# A minibinder for ribosomal-protein-alanine N-acetyltransferase

An arginine on a helix marks the site on this target, the ribosomal-protein-alanine N-acetyltransferase of Parvularculaceae. Beside it runs a target strand, which pairs with the first strand of a 79-residue minibinder.

Target sequence: MVLLDFPLNDPSNAILVEDGIYLRYPQERDYEHWAGIRAASRSHLQPFEPLWAVDELSMSSFRKRLRIYARDIRAGVCRPYFIFRSQDDMLVGGCTLSNIRRRAAMSATLGYWVGRDHIRKGYALSAVKAAVRSAFDTLKMERIEAACLPDNRASQNLLIKAGFRKEGVARNYLRINGKRRDHVLFGLDPEDFRKIDD

Starting binder: RRRRVLVIEFPGTDRNYEQVLRLLRRLLRYLERRGKGKEAEKRVEEAIREVEDRWRRKPYEEDPNDIIILRIDLSDDDQ

In silico complex, binder last:
């Protein structure tokens, strides 16, 4: 792993460090590692994500995604992090704060994914903690939301471990892998987050 | 247009102090090899010393709610 992947030229370059990983925004140079981990993880991830386009893993689609991210970061409505292992700068997943709303809401939505070969190593939990901590402390959010498919018990258990509380079920909440699916809804406030011991 | 500020956020635990120092030392070596931005090198060296000082003075009982925000100006000198 080389320091050349270090994002020195991005004026909004925030790095969140947590328990053996760090979060930073995606860059064009991440494409090969991102496409590789996504391809290797397709059967693991696809049941829980919106249907992948035919060209989902192409360089042109990745560059388009980065342009959308840059716009949304500048507008303050999204913080789309990649998760890197600090030891060797390996890309292991992604963690996103989206739908960032201010004024009366002061809330954001959390989503994450971890590559097939990197599950059950604490990376997702560390990434969620880092993103949530930054959302509460830096963005001054008052609430973080998340949603999981009912049969995604691993994701539900991780959210509970990170301090989220189950709040109910939303019917036909999102289109996942081509079909509208019910989701279990979760919420987190700053007070409950700060009570978590590691 | 050339302003480059690195922001690092981390909880003040032994593990995270160690990780941040490792990251900053990698950055310093990268800047030194490039031979550019002597002011950026100085500011990274100062940040390393500040993080080391904070770690030495860290309370025995760690508080993961004690977030440290480090801002480092990596801007090059204008020619």
């Amino acid at each position: 792993m080389v320091l050349l992947d270090f994002p020195l030229n991005d004026p909004s370059n925030a790095i969140l460090v947590e328990d053996g990983i760090y979060l930073r925004y995606p860059q064009e140079r991440d494409y090969e590692h991102w496409a590789g981990i996504r391809a290797a993880s397709r059967s693991h991830l696809q049941p829980f994500e919106p249907l992948w386009a035919v060209d989902e893993l192409s360089m042109s689609s990745f560059r388009k995604r980065l342009r959308i991210y840059a716009r949304d970061i500048r507008a303050g409505v999204c913080r789309p992090y990649f998760i890197f292992r600090s030891q060797d700068d390996m890309l292991v997943g992604g963690c996103t704060l989206s739908n960032i709303r201010r004024r009366a809401a002061m809330s954001a939505t959390l989503g994450y994914w971890v590559g097939r070969d990197h599950i059950r190593k604490g990376y997702a939990l560390s990434a969620v903690k880092a993103a949530v901590r930054s959302a509460f402390d830096t963005l001054k959010m008052e609430r973080i939301e998340a949603a999981c498919l009912p049969d995604n018990r691993a994701s539900q258990n991780l959210l509970i471990k990170a301090g989220f509380r189950k709040e109910g079920v939303a019917r036909n909440y999102l289109r996942i892998n081509g079909k509208r699916r019910d989701h279990v809804l979760f919420g987190l406030d700053p007070e409950d987050f700060r009570k978590i011991d590691d | 247009r050339r302003r480059r500020v690195l922001v690092i956020e981390f909880p003040g635990t032994d593990r995270n102090y160690e990780q941040v120092l490792r990251l900053l030392r990698r950055l310093l070596r990268y800047l030194e090899r490039r031979g550019k931005g002597k002011e950026a090198e100085k500011r990274v060296e100062e940040a390393i010393r500040e993080v080391e000082d904070r770690w030495r003075r860290k309370p025995y009982e760690e508080d993961p709610n004690d977030i440290i925000i480090l801002r480092i100006d990596l801007s090059d000198d204008d020619q």

All structures and binding outcomes here are computed, not measured. Each variant is made from the best design so far and compared with it.

## The paired strands and the neighboring helix

Q: Binder E9 pairs its backbone with target I15 and V17, rests against L16, and hydrogen-bonds to S134 and T138. Binder L27 touches target F6, while binder R34 has no steady partner. Could E9->G + L27->R + R34->S cost the binder some grip?

A: Yes, the predicted grip loosens greatly, and no reliable pose emerges. Glycine may destabilize the strand, and arginine replaces a hydrophobic contact with a charge, but their effects cannot be separated.

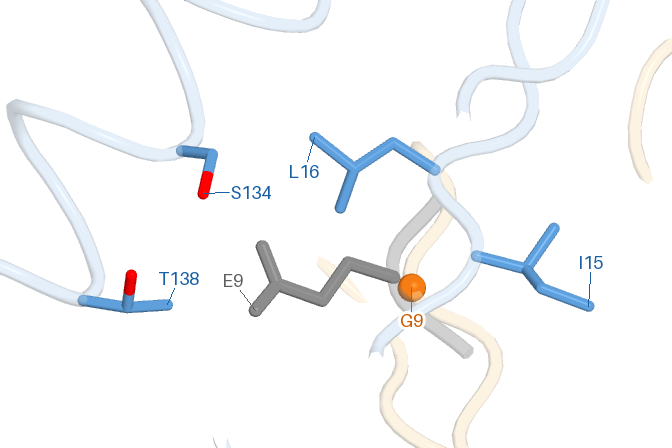
E9->G beside target I15, L16, S134 and T138, with the old side chain gray, the new one orange and target residues blue. Each close-up shows one of several predicted models, with close polar atoms joined by dashes; the text counts only contacts that most of the models share.

Q: Binder L6 touches target I15, and binder L27 touches target F6. On the binder's helix, Q19 meets target V17 and hydrogen-bonds to S86 and the G20 backbone. Is L6->Y + Q19->L + L27->V a downgrade?

A: Yes, a large predicted downgrade. The tyrosine meets target F6 instead of I15, the leucine keeps only V17, and the valine touches L4 and F6. Binder I8 and Y30 gain contacts with target I15 and D5, respectively, which apparently do not compensate.

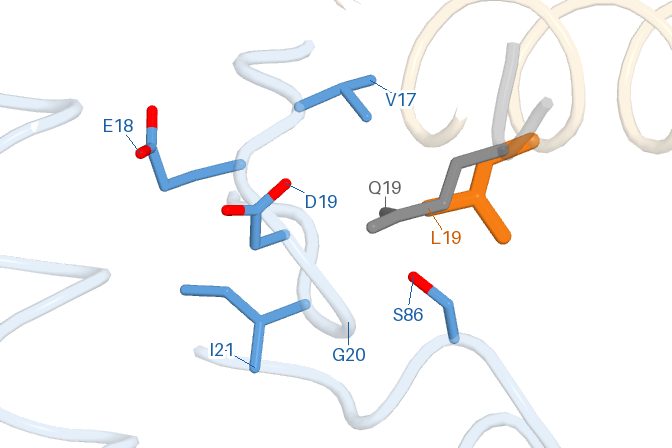
Q19->L near target V17, G20 and S86.

Q: Binder R15 lies against target D19, with binder L6 and Q19 placed as before. What does L6->M + R15->L + Q19->N do to binding?

A: Predicted binding becomes much weaker, with no dependable placement. Removing a positive charge near an aspartate could hurt, as could shortening the glutamine, but neither is isolated.

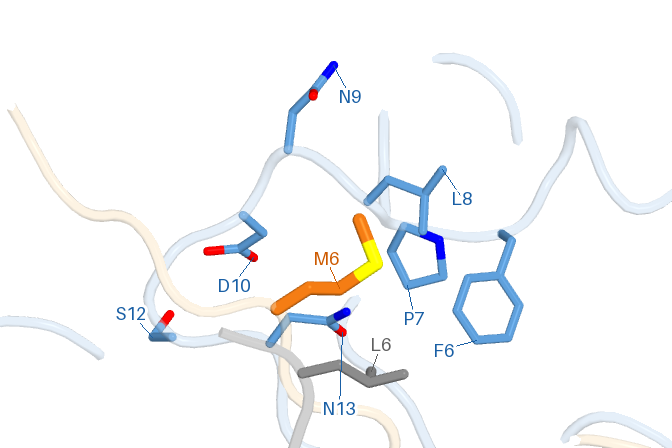
L6->M, laid onto the earlier design's pose, near target F6, L8 and N13.

Q: Binder R4, in a loop, grazes target L8 and N9. Binder E9 reaches target S134 and T138, and the helix's R26 forms a salt bridge with target D89. Does R4->L + E9->D + R26->E improve affinity?

A: No, predicted affinity drops sharply, and the pose is uncertain. Aspartate may be too short to reach the target's hydroxyls, while the new glutamate could repel D89.

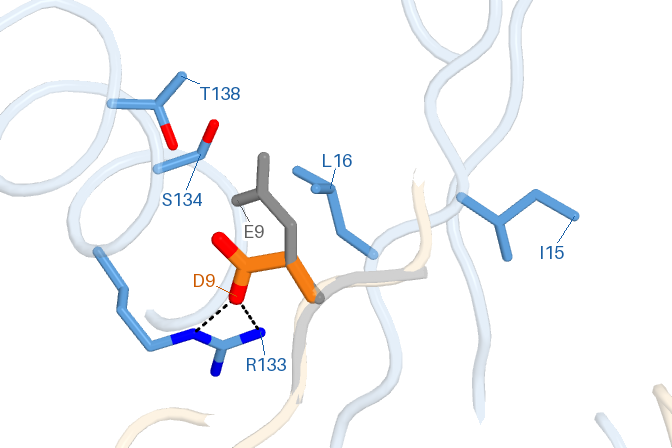
E9->D beside target L16, S134 and T138.

Q: On the binder's strand, E9 bonds to those hydroxyls and P11 touches target E18 and R133. Binder R15 meets target D19. Could E9->L + P11->M + R15->N loosen the grip?

A: Yes, the modelled grip loosens. Leucine keeps the strand pairing and target L16 but cannot bond to the hydroxyls. Methionine retains only R133, and asparagine just brushes D19. The pose shifts, and binder N65 loses its hydrogen bond to the target R194 backbone. Any of these losses might contribute.

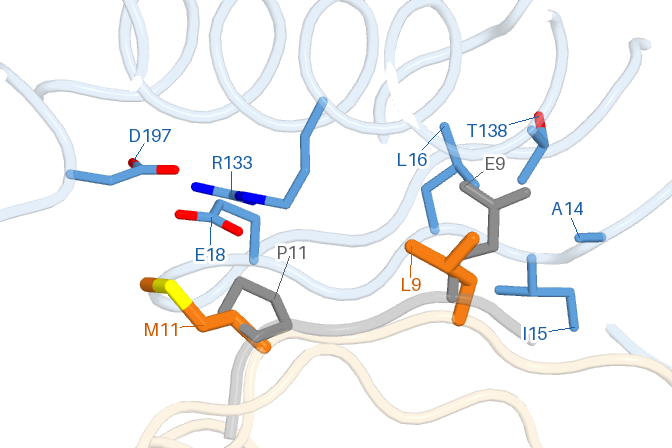
E9->L and P11->M near target L16, E18, R133 and T138.

Q: Binder N16, on the helix, hydrogen-bonds to the backbone of target D19. Is N16->Y a downgrade?

A: Yes, a severe one in the prediction, leaving no credible pose. This single mutation suggests that a bulky ring does not fit where the small amide approaches the target's loop.

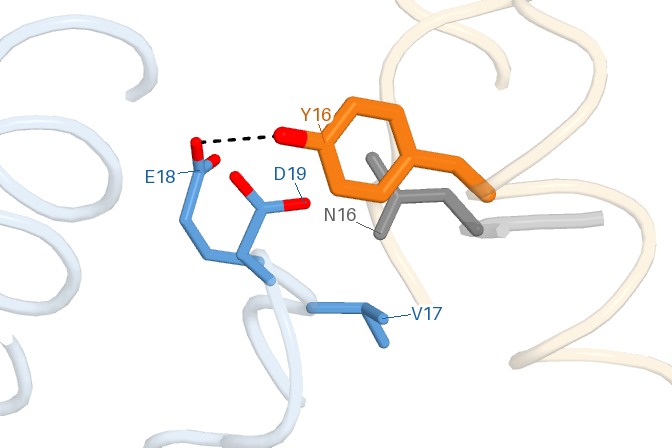
N16->Y near target V17, E18 and D19.

Q: Binder E9 uses both its backbone and its side chain to hold the target. What consequence does E9->A have?

A: Predicted binding weakens. The pairing with target I15 and V17 survives, but contacts with L16, S134 and T138 disappear. The pose shifts, and binder N65 again loses its bond to target R194. Backbone pairing alone seems unable to do the glutamate's job.

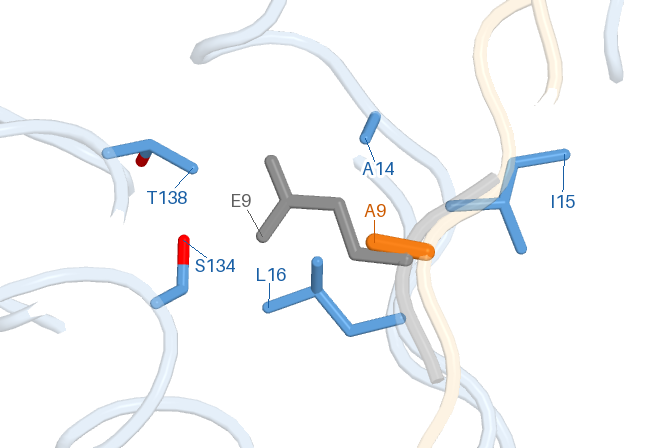
E9->A beside target I15, L16, S134 and T138.

Q: Binder E9 also lies along the hydrophobic target L16. Does E9->F improve affinity?

A: No, computed affinity drops. The ring contacts target L16 and T138 and the strands stay paired, but the side-chain hydrogen bonds are gone. Small and large hydrophobic replacements both fall short, so the carboxylate's bonds to the hydroxyls probably matter more than bulk.

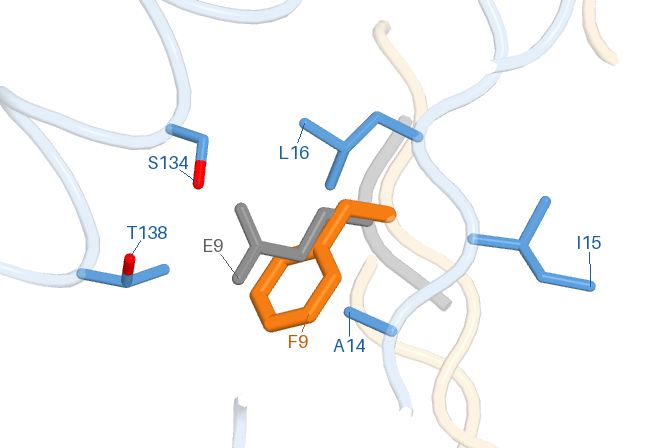
E9->F beside target L16, S134 and T138.

## The binder's helix and the loop before it

Q: Binder Y30, further along the helix, only skims target L4 and L8. Could Y30->F cost some grip?

A: No, the predicted grip stays about as before. Phenylalanine settles against target M1 and L4, while binder L23 and L27 pick up target L3 and L4, respectively. Extra hydrophobic contact with the target's N-terminus seems worth little, and the mutation is not kept.

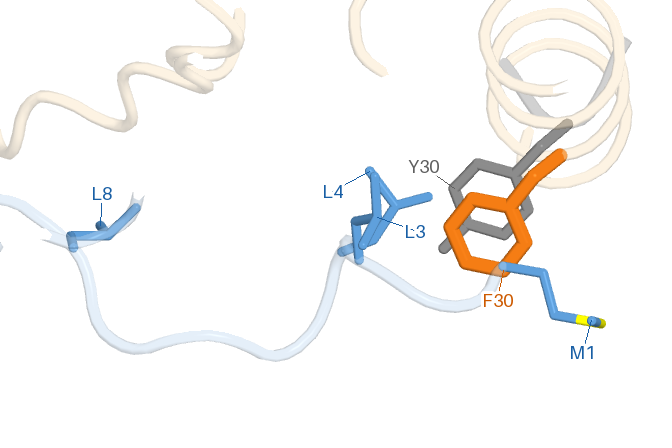
Y30->F near target M1, L3, L4 and L8.

Q: Binder Q19 touches target V17 and G20 and hydrogen-bonds to S86 and the G20 backbone. Is Q19->V a downgrade?

A: No, it is a predicted upgrade, and V19 is carried forward. Valine rests against target V17 and S86 without the glutamine's hydrogen bonds. On the binder's strand, V5 gains a backbone bond to target N13, and L6 gains contact with N13 and A14. Binder N16 and N65 lose their bonds to target D19 and R194. A compact hydrophobic side chain may let the strand seat better. The earlier leucine and asparagine came with other mutations, so they offer no clean comparison.

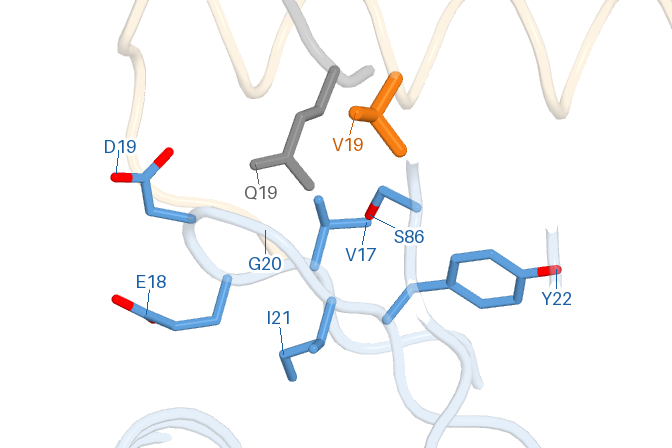
Q19->V near target V17, G20 and S86.

Q: Binder T13, in the loop before the helix, has no lasting target contact. What does T13->R do to binding?

A: Predicted binding is essentially unchanged, so T13 stays. Arginine forms salt bridges with target E18 and D19 but approaches the like-charged R133. Binder N16 regains its bond to target D19, while binder V5 loses its bond to target N13 and binder R22 loses a salt bridge with target D89. Gains and losses may cancel.

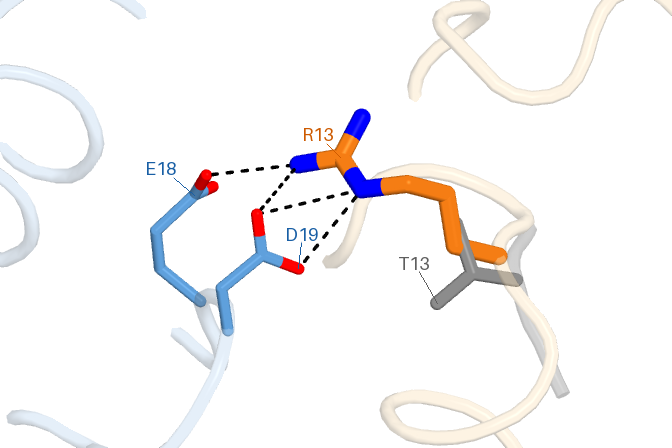
T13->R beside target E18 and D19.

Q: Binder R15 now forms a salt bridge with target D19, binder V19 touches target V17 and S86, and the binder's loop residue N65 grazes target D197 and D198. Does R15->Y + V19->N + N65->R improve affinity?

A: No, expected affinity falls steeply. Tyrosine touches target D19 and G20 without the salt bridge. Asparagine bonds to the D19 backbone and keeps S86 but leaves V17, and arginine pairs with D198. The pose shifts, and binder V5 and L6 let go of target N13. The new polar contacts appear not to repay these losses, though no one mutation can be blamed.

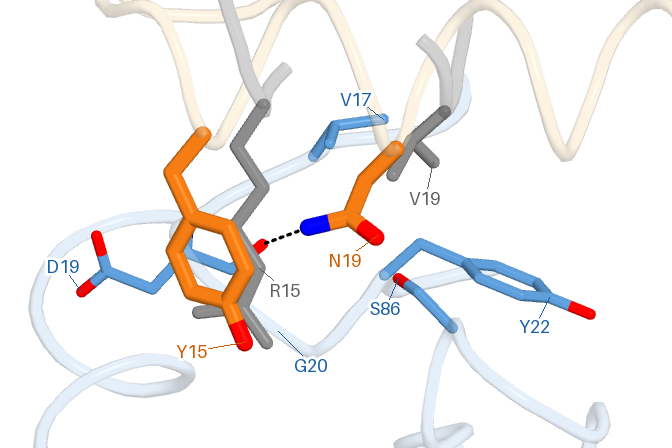
V19->N and R15->Y near target V17, D19, G20 and S86.

## Where strand and helix meet the target together

Q: Binder F10, on the strand, lies against target V17. On the helix, binder R26 pairs with target D89 and binder R34 has no steady partner. Could F10->I + R26->K + R34->H loosen the grip?

A: Yes, greatly in the prediction, and no trustworthy pose remains. Isoleucine may cover V17 less well than a ring, and lysine keeps arginine's charge but has less reach. The cause is unresolved.

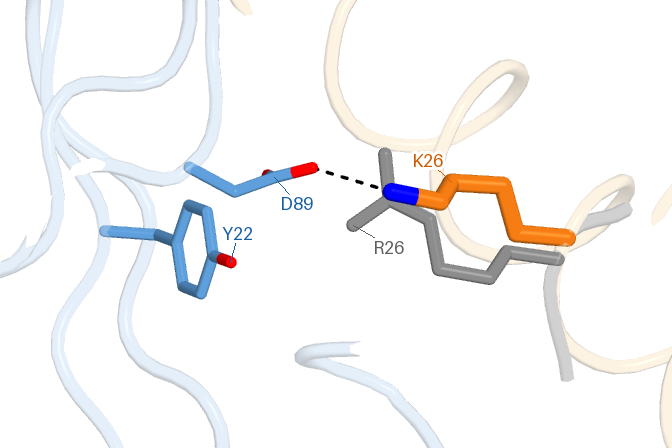
R26->K near target Y22 and D89.

Q: Binder F10 touches target V17, binder Y30 brushes target L4, D5 and F6, and the binder's loop residue L74 makes no regular contact. Is F10->L + Y30->D + L74->I a downgrade?

A: Yes, a large predicted downgrade, again without a reliable pose. Both variants lacking F10 fare badly, hinting that its ring matters, but neither isolates it. Aspartate might also destabilize the binder's helix.

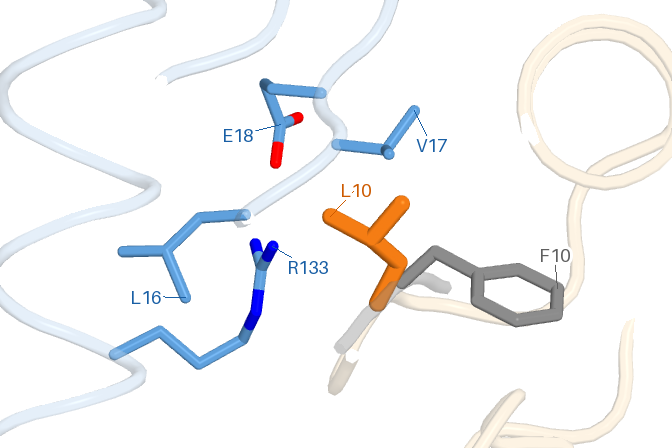
F10->L, laid onto the earlier design's pose, near target L16, V17, E18 and R133.

Q: Binder V7 pairs its backbone with target N13 and I15. Binder Y30 lightly touches the target's N-terminal stretch, and binder R34 has no steady partner. What consequence does V7->T + Y30->E + R34->A have?

A: Predicted binding becomes stronger, and all three mutations are carried forward. Threonine, branched like valine and well suited to strands, keeps the pairing. Neither E30 nor A34 holds the target steadily, while binder N16 regains its bond to the target D19 backbone. The contacts do little to explain the gain, and no single mutation can be credited.

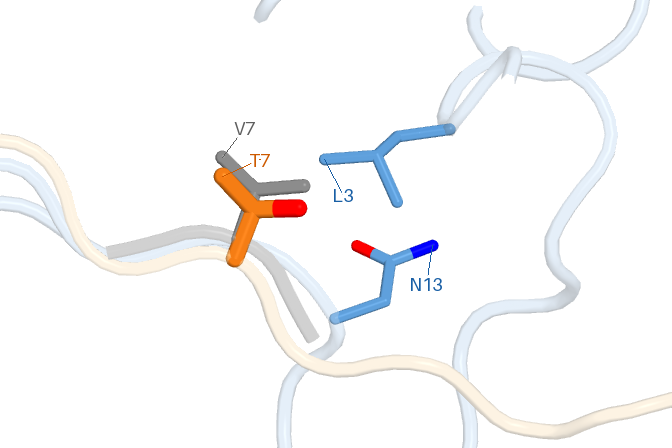
V7->T near target L3 and N13.

## The binder's N-terminal end

Q: Binder V5, at the start of the strand, now only grazes target F6 and N13. Does V5->I improve affinity?

A: No, predicted affinity is about steady, and V5 stays. Isoleucine makes backbone hydrogen bonds with target P11 and N13, and binder E30 touches target L3. Extending the pairing at this end seems to add little.

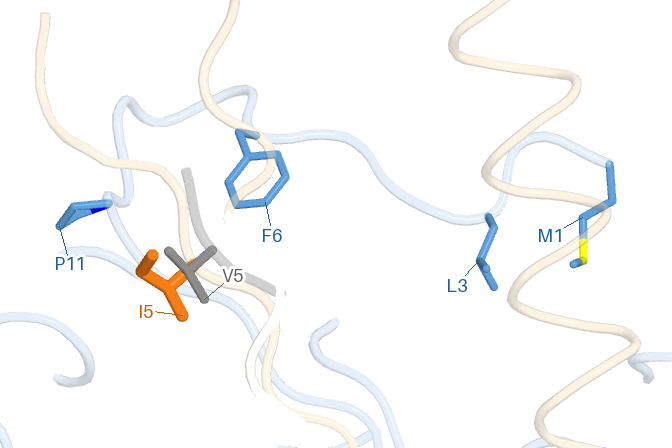
V5->I near target F6 and P11.

Q: Binder R4, in the loop just before the strand, leans on target F6. Could R4->Y cost some grip?

A: No, the computed grip stays much as before, and the mutation is not kept. Tyrosine lies against target L8, D10 and P11 instead, probably trading one peripheral contact for another of similar worth.

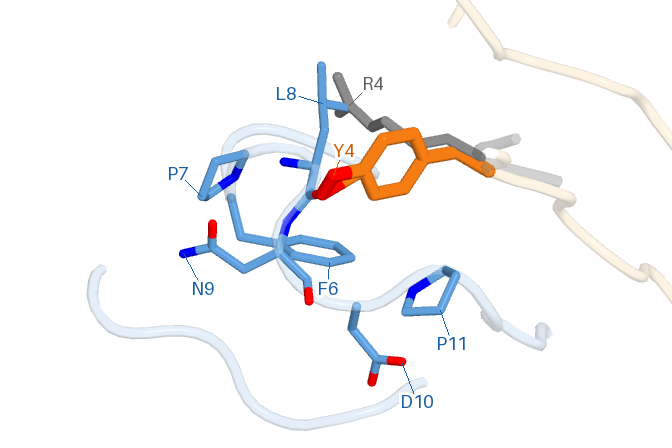
R4->Y near target F6, L8, D10 and P11.

## What the target wants

The best design overall carries V7->T + Q19->V + Y30->E + R34->A. It is predicted to bind far better than the start, with a confidently modelled interface.

Final binder: RRRRVLTIEFPGTDRNYEVVLRLLRRLLRELERAGKGKEAEKRVEEAIREVEDRWRRKPYEEDPNDIIILRIDLSDDDQ

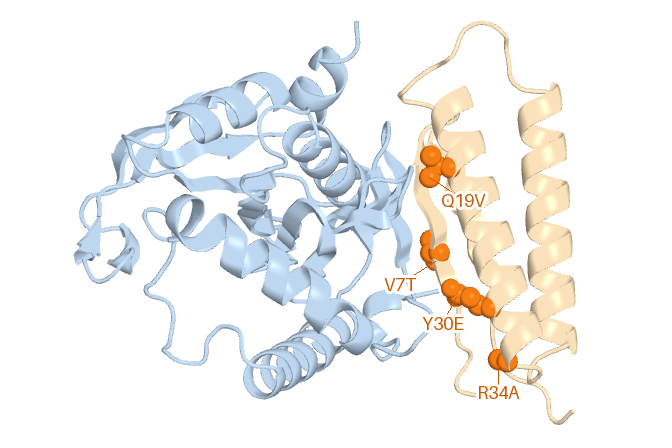
The whole final complex, with the target pale blue, the binder pale orange and the side chains that differ from the start as orange spheres.

The predictions favor a strand paired with target N13, I15 and V17 through binder positions 7 and 9, with L6 and I8 adding hydrophobic contact at target I15. Position 9 is best served by glutamate, which reaches target S134 and T138. Around target V17, they favor the hydrophobic binder residues F10, V19 and V20, with direct evidence for valine over glutamine at 19. Position 16 suits a small amide beside the target D19 backbone.

Binder R15 and R26 complement target D19 and D89, and binder I67 rests against target R133. These look worth keeping, although none is tested alone.

The predictions argue against hydrophobic replacements at binder position 9, a bulky ring at 16 and, less certainly, losing the ring at 10. New contacts from binder positions 4, 5, 13 and 30 bring no clear predicted gain.